Student: The target is a HEPN domain-containing protein: MSVSSDDILRIARSLLGDADEAFSRTSIGRSYYAAFHEARGTVERLSLAASQGILGGSHEKLIGAFEGKGRGLAKIAARLRLRKLARQKADYDIDEDITPEEAALHLHHCELLIDDLRRLNKS

The starting antibody Fv is: VH: QVQLVQSGAEVKKPGASVKVSCKASGYTFTNYAMHWVRQAPGQGLEWMGYIRPKSGTTKYNEKFKGKATMTSDTSASTAYMELSSLRSDDTAVYYCARDSRISYGGFDYWGQGTTVTVSS VL: DIVMTQSPSTLSASVGDRVTITCKASQSIRKYVAWYQQKPGKAPKLLISDASNLQSGVPSRFSGSGSGTEFTLTISSLQPDDFATYFCQQSLLFTATFGQGTKLEIK

Modelled complex:
Amino acid sequence: MSVSSDDILRIARSLLGDADEAFSRTSIGRSYYAAFHEARGTVERLSLAASQGILGGSHEKLIGAFEGKGRGLAKIAARLRLRKLARQKADYDIDEDITPEEAALHLHHCELLIDDLRRLNKS
Amino acid sequence: QVQLVQSGAEVKKPGASVKVSCKASGYTFTNYAMHWVRQAPGQGLEWMGYIRPKSGTTKYNEKFKGKATMTSDTSASTAYMELSSLRSDDTAVYYCARDSRISYGGFDYWGQGTTVTVSS
Amino acid sequence: DIVMTQSPSTLSASVGDRVTITCKASQSIRKYVAWYQQKPGKAPKLLISDASNLQSGVPSRFSGSGSGTEFTLTISSLQPDDFATYFCQQSLLFTATFGQGTKLEIK
């Protein structure tokens, strides 16, 4: 019924074996999704209060929950925004070339971000 | 069963060029990137670059840009690497190796190697 | 660029010994390391992928471990067939990088 962030990352990585750009774009989306859902778990586990006055959809509200809570959490927010921008490019910017190398680097950043979120959950 | 069979040994003079072939069988050639790795006598393994046969896309180690040219013929399931302006320090064994597509788990199948000797 | 550094460069051991070869990455590569065995005159053979996944047909005396920047290949009881050169490789990016190799010699 449910899948873990690790399951999603495994699928995202398998898509990079093919050079097809559609596979690279799909990998970027799945990688971001894994990082986003891990971040949501961290917000709940640590009871991070939502920042008041944040405008935008659920992704910006989640990222905003990390802001204003010290340098370490602010860095996580900045990293999450970079991953969100990469996903937006992959989903909507159909005229840009997206390479497997770009997708592999994005996946790696999402994995590192998930590792750091997991360390926060254990502290 | 996956096989990569490379062309035979070459002896060349400085300044010549050589084209090494790598014929793949036992799998769908266009589904996997093909890498080239060199090994100078008594030395370690050195990654040279790859080609993705489906698109023709290549990526080279900066050291080998201008030296190596990687191509493929999808109808023949064959990858090629051409070395230009050969020098004596290009003497090495050159391997083709298939990229494991499922996990980036390294190179799961290798050709037998092609010895290129460059002597005056 | 990710640099892979192996140690030791040469290892002398006897049949039956437990041997360990170390590989360090210049930056975190999580579990994405492959290990190869190469015998003289032969192509390298993939032993282990993703730091610890033993390839089909590879004897169980071979094992790998590590995450982040430090990785090990262990042979639990050295056999005569295991005297060879061993390489690690970062398998995170398509632009593969190999360690310099470890020659395992009979003592």

Where do they meet?

Tutor: On a mostly helical surface spanning target residues Arg13 to Ala19 and Pro100 to Asp115. Antibody residues carry H: or L: for heavy or light chain, numbered sequentially along each, and target residues have no prefix. All structures and binding effects here are predictions and may be mistaken.

Student: What does H:Y104W + L:Y32W + L:L92Q do?

Tutor: H:Tyr104 in CDR-H3 and L:Tyr32 in CDR-L1 both rest against Arg13, and L:Tyr32 also hydrogen-bonds to Glu111. L:Leu92 in CDR-L3 lies against His108. Predicted binding is greatly reduced, with no reliable pose. Losing the tyrosine hydroxyl near Glu111 may matter, but no replacement is isolated.

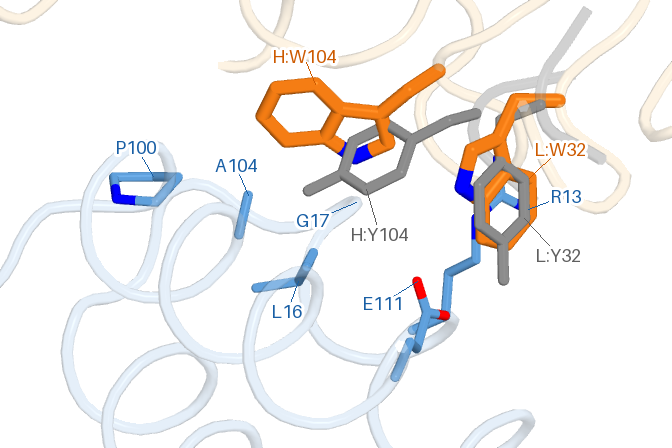
H:Y104W + L:Y32W near Arg13 and Glu111, with old side chains gray, new ones orange and target residues blue. In every panel, a dashed line is a polar contact in that particular model; the text follows the consensus of the predictions, so the two can differ.

Student: And H:I102L + H:Y104F + L:L92Y?

Tutor: H:Ile102 in CDR-H3 has no stable contact, while the other two meet Arg13 and His108. Again predicted binding is sharply reduced, and the placement is uncertain. Tyrosine might be too bulky beside His108.

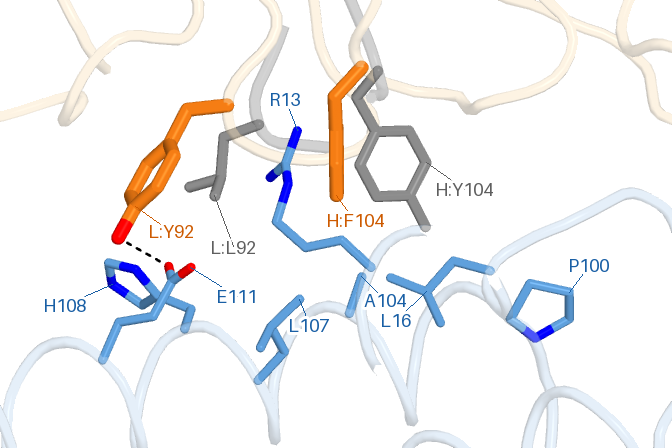
H:Y104F + L:L92Y with Arg13, Leu16 and His108.

Student: What about H:R52W + H:Y104W + L:I29V?

Tutor: H:Arg52 in CDR-H2 lies against Ala19 and Pro100, H:Tyr104 meets Arg13, and L:Ile29 in CDR-L1 grazes His108. This variant's predicted binding is much reduced. No dependable complex emerges, perhaps because two rigid tryptophans are hard to accommodate.

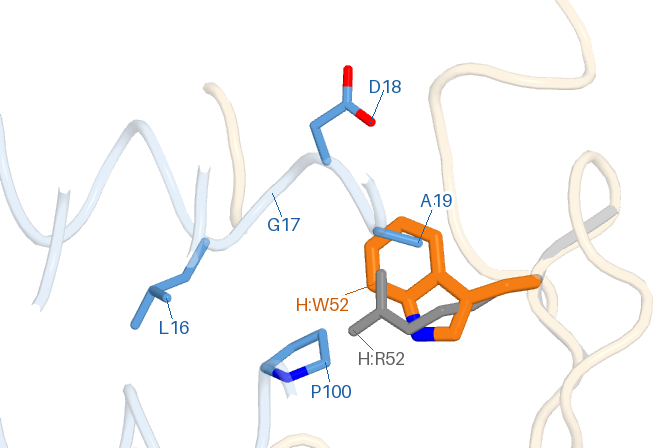
H:R52W laid onto the earlier design's pose, near Asp18, Ala19 and Pro100.

Student: What happens with L:S28N?

Tutor: L:Ser28 in CDR-L1 hydrogen-bonds to His108 through its backbone. Predicted binding is improved, making this the current lead. L:Asn28 keeps that bond and adds packing against Leu112, probably because its longer side chain reaches farther.

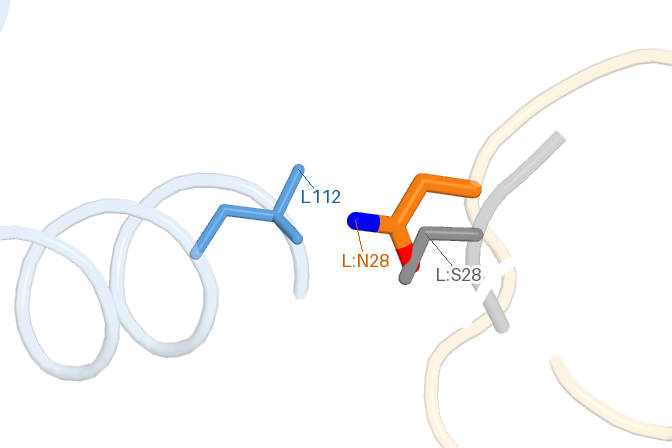
L:S28N beside Leu112.

Student: And H:S103G on that lead?

Tutor: H:Ser103 in CDR-H3 only brushes Arg13. Predicted binding is essentially unchanged, so serine stays. Glycine makes no lasting contact, while L:Phe94 in CDR-L3 gains one with Glu101. The serine seems to contribute little in this version of the loop.

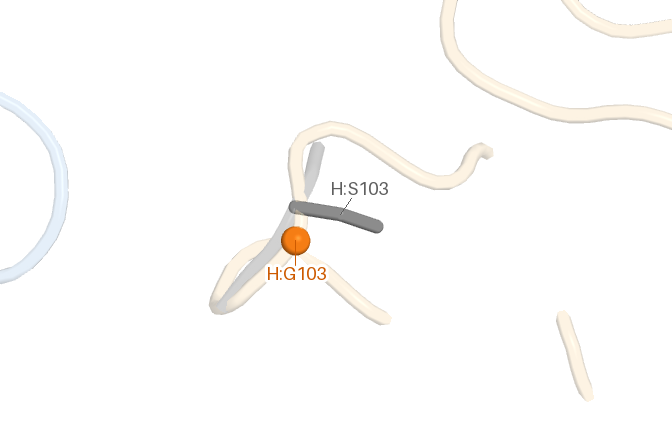
The H:S103G replacement in close-up.

Student: How about H:I102P + H:Y104P + L:S91T?

Tutor: In the current lead, neither heavy-chain residue holds a steady contact, and the backbone of L:Ser91 in CDR-L3 hydrogen-bonds to Arg13. Predicted binding stays about the same, and the variant is set aside. H:Pro102 meets Ser14, while H:Pro104 and L:Thr91 have no stable partner. Arg13 gains a hydrogen bond from L:Tyr32, so gains and losses may cancel.

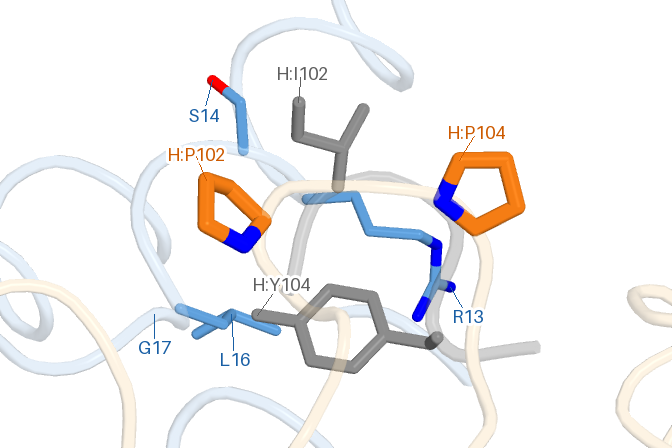
H:I102P + H:Y104P with Arg13, Ser14 and Leu16.

Student: And H:Y104P + L:S91T + L:F94L?

Tutor: H:Tyr104 has no firm contact, L:Ser91 bonds to Arg13, and L:Phe94 sits against Leu16. Predicted binding is greatly reduced, leaving no trustworthy pose. The first two replacements are tolerated in the previous variant, so suspicion falls on L:F94L in this setting.

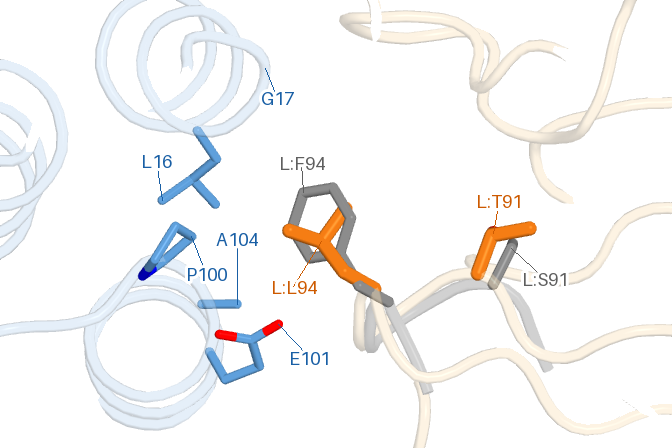
L:F94L + L:S91T with Leu16, Pro100 and Ala104.

Student: What does H:S103W + L:R30S + L:Y32D do?

Tutor: H:Ser103 grazes Arg13. L:Arg30 in CDR-L1 lies along His108, Glu111 and Leu112 and forms salt bridges with Glu111 and Asp115. L:Tyr32 touches Arg13 and bonds to Glu111. Here predicted binding is strongly reduced, without a settled pose. Removing a positive charge and adding a negative one beside this acidic patch is a plausible cause, though the tryptophan could contribute.

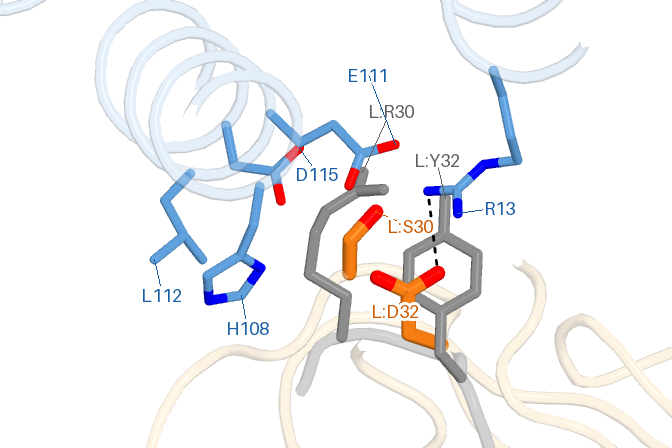
L:R30S + L:Y32D with Arg13, Glu111 and Asp115.

Student: And H:Y50N + H:R52E + H:R101L?

Tutor: H:Tyr50 in CDR-H2 hydrogen-bonds to Glu101. H:Arg52 bonds to the Gly17 backbone and touches Ala19 and Pro100, while H:Arg101 in CDR-H3 skims Gly17. Predicted binding is reduced by a wide margin, and the new contacts cannot be placed. Asparagine may fall short of Glu101, and glutamate cannot donate hydrogen bonds as arginine does.

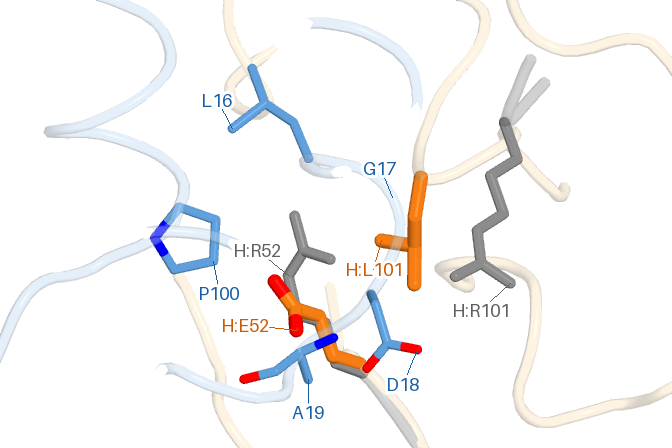
H:R52E + H:R101L laid onto the earlier design's pose, near Gly17, Asp18 and Ala19.

Student: What about L:F94L alone?

Tutor: L:Phe94 rests on Leu16. Predicted binding is greatly reduced, with no convincing pose. With the current lead's surrounding residues, the smaller leucine may fail to fill the space against Leu16.

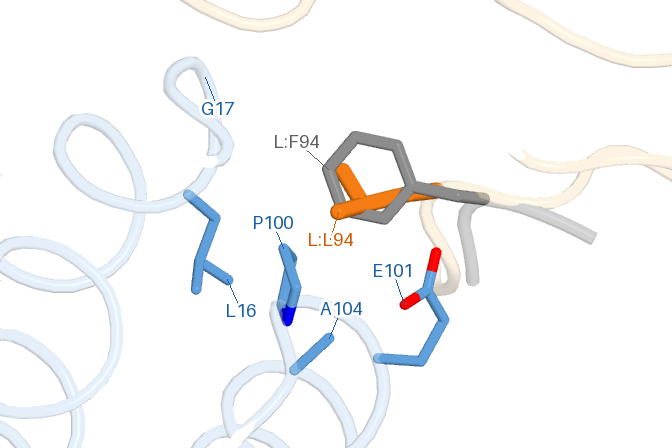
L:F94L with Leu16, Pro100 and Ala104.

Student: And H:D99S + H:I102P + H:Y104P?

Tutor: None of these CDR-H3 residues touches the target steadily. Predicted binding is improved, and this becomes the current lead. H:Pro102 packs against Arg13 and H:Pro104 against Leu16, while L:Phe94 gains Glu101 and Ala104. Prolines restrict the backbone and may hold the loop in a useful shape. The same pair brings no gain alongside L:S91T, so keeping L:Ser91 or introducing H:Ser99 may matter, although H:Ser99 has no stable contact.

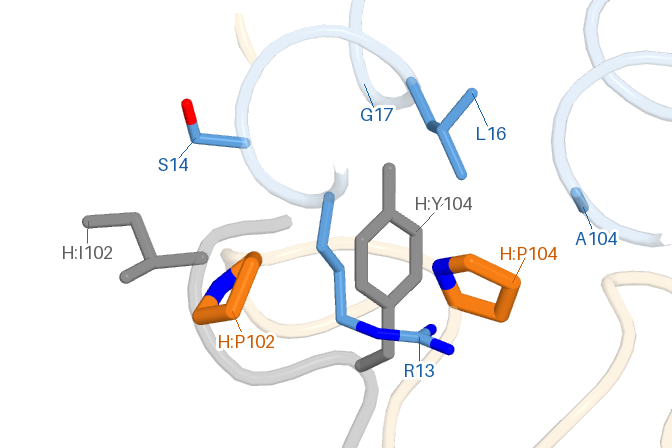
H:Y104P + H:I102P with Arg13, Ser14 and Leu16.

Student: How does H:S103G + H:P104R + L:N28S fare?

Tutor: H:Ser103 lightly touches Arg13, Leu16 and Gly17, and H:Pro104 meets Leu16. L:Asn28 bonds to His108 and touches Leu112. Predicted binding is heavily reduced, and no pose is reliable. Glycine and the loss of proline could loosen the loop, arginine could repel Arg13, and serine probably gives up Leu112.

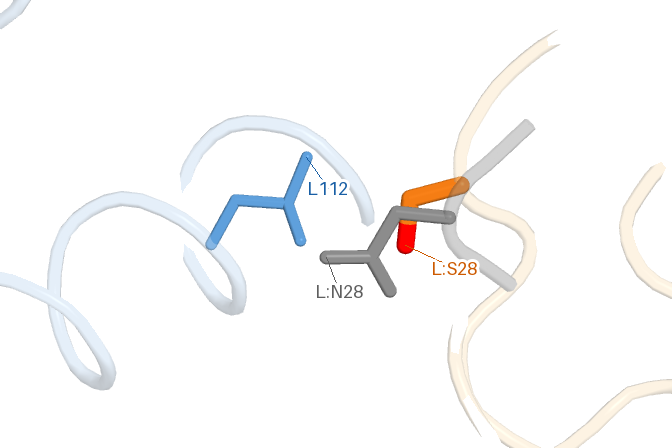
L:N28S beside Leu112.

Student: What about H:Y32N + L:L92V + L:F94L?

Tutor: H:Tyr32 in CDR-H1 has no lasting contact, L:Leu92 meets His108, and L:Phe94 covers Leu16, Pro100, Glu101 and Ala104. This variant has improved predicted binding and becomes the current lead. L:Val92 keeps His108 and adds a backbone hydrogen bond to Arg13, and L:Leu94 retains Leu16, Pro100 and Ala104. H:Asn32 finds no steady partner. Elsewhere, H:Arg52 bonds to the Asp18 backbone, H:Ser103 bonds to Arg13, and H:Pro104 packs against Arg13.

So the effect of L:F94L depends on context. The altered CDR-H3 or the smaller L:Val92 may let leucine fit, but no single replacement can take the credit.

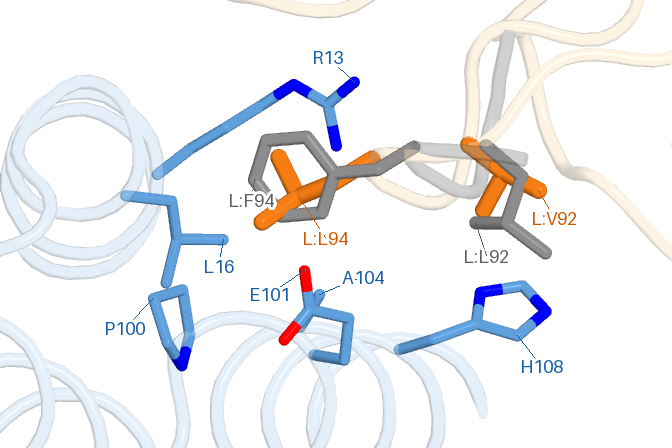
L:F94L + L:L92V with Arg13, Leu16, Pro100 and His108.

Student: And L:S91Q?

Tutor: L:Ser91 bonds to Arg13 through its backbone. Predicted binding is reduced. L:Gln91 makes no steady contact, H:Arg101 loses its hydrogen bond to the Gly17 backbone, and H:Pro104 loses its backbone bond to Arg13. H:Ser103 now bonds to Arg13 by its backbone instead of its side chain. The longer glutamine probably disturbs the loops around Arg13.

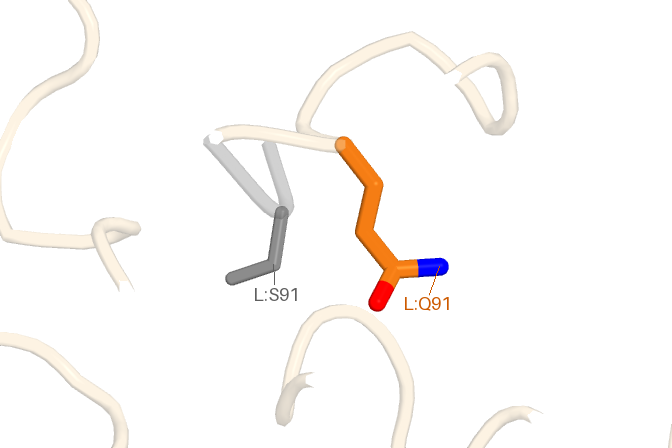
The L:S91Q replacement in close-up.

Student: Which design is best overall?

Tutor: The one carrying H:Y32N + H:D99S + H:I102P + H:Y104P + L:S28N + L:L92V + L:F94L. Its predicted binding is greatly improved over the start, and its interface is modelled with confidence.

Its sequence is: VH: QVQLVQSGAEVKKPGASVKVSCKASGYTFTNNAMHWVRQAPGQGLEWMGYIRPKSGTTKYNEKFKGKATMTSDTSASTAYMELSSLRSDDTAVYYCARSSRPSPGGFDYWGQGTTVTVSS VL: DIVMTQSPSTLSASVGDRVTITCKASQNIRKYVAWYQQKPGKAPKLLISDASNLQSGVPSRFSGSGSGTEFTLTISSLQPDDFATYFCQQSVLLTATFGQGTKLEIK

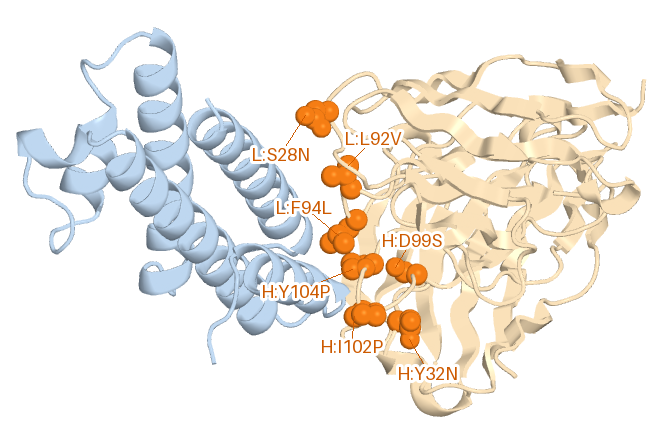
The whole final complex, target pale blue and binder pale orange, with side chains that differ from the start as orange spheres.

Student: What does this target want from a binder?

Tutor: The predictions favor a positive L:Arg30 facing Glu111 and Asp115, the L:Tyr32 hydroxyl at Glu111, and L:Asn28 reaching Leu112. Across the site they favor hydrogen-bond donors, with H:Tyr50 at Glu101 and H:Arg52 and H:Arg101 at the backbone around Gly17, plus a positive H:Lys54 pairing with Asp18.

Arg13 is best served by compact residues that offer hydrogen bonds: L:Ser91, L:Val92, and H:Ser103 flanked by prolines. Leu16, Pro100 and Ala104 take a hydrophobic side chain at L:94, with leucine favored only in the final combination.

They disfavor glutamine at L:91. Less certainly, since those replacements come in groups, they also disfavor large aromatics at L:92, tryptophan or arginine at H:104, and swapping the donors at L:32 or H:52 for acids.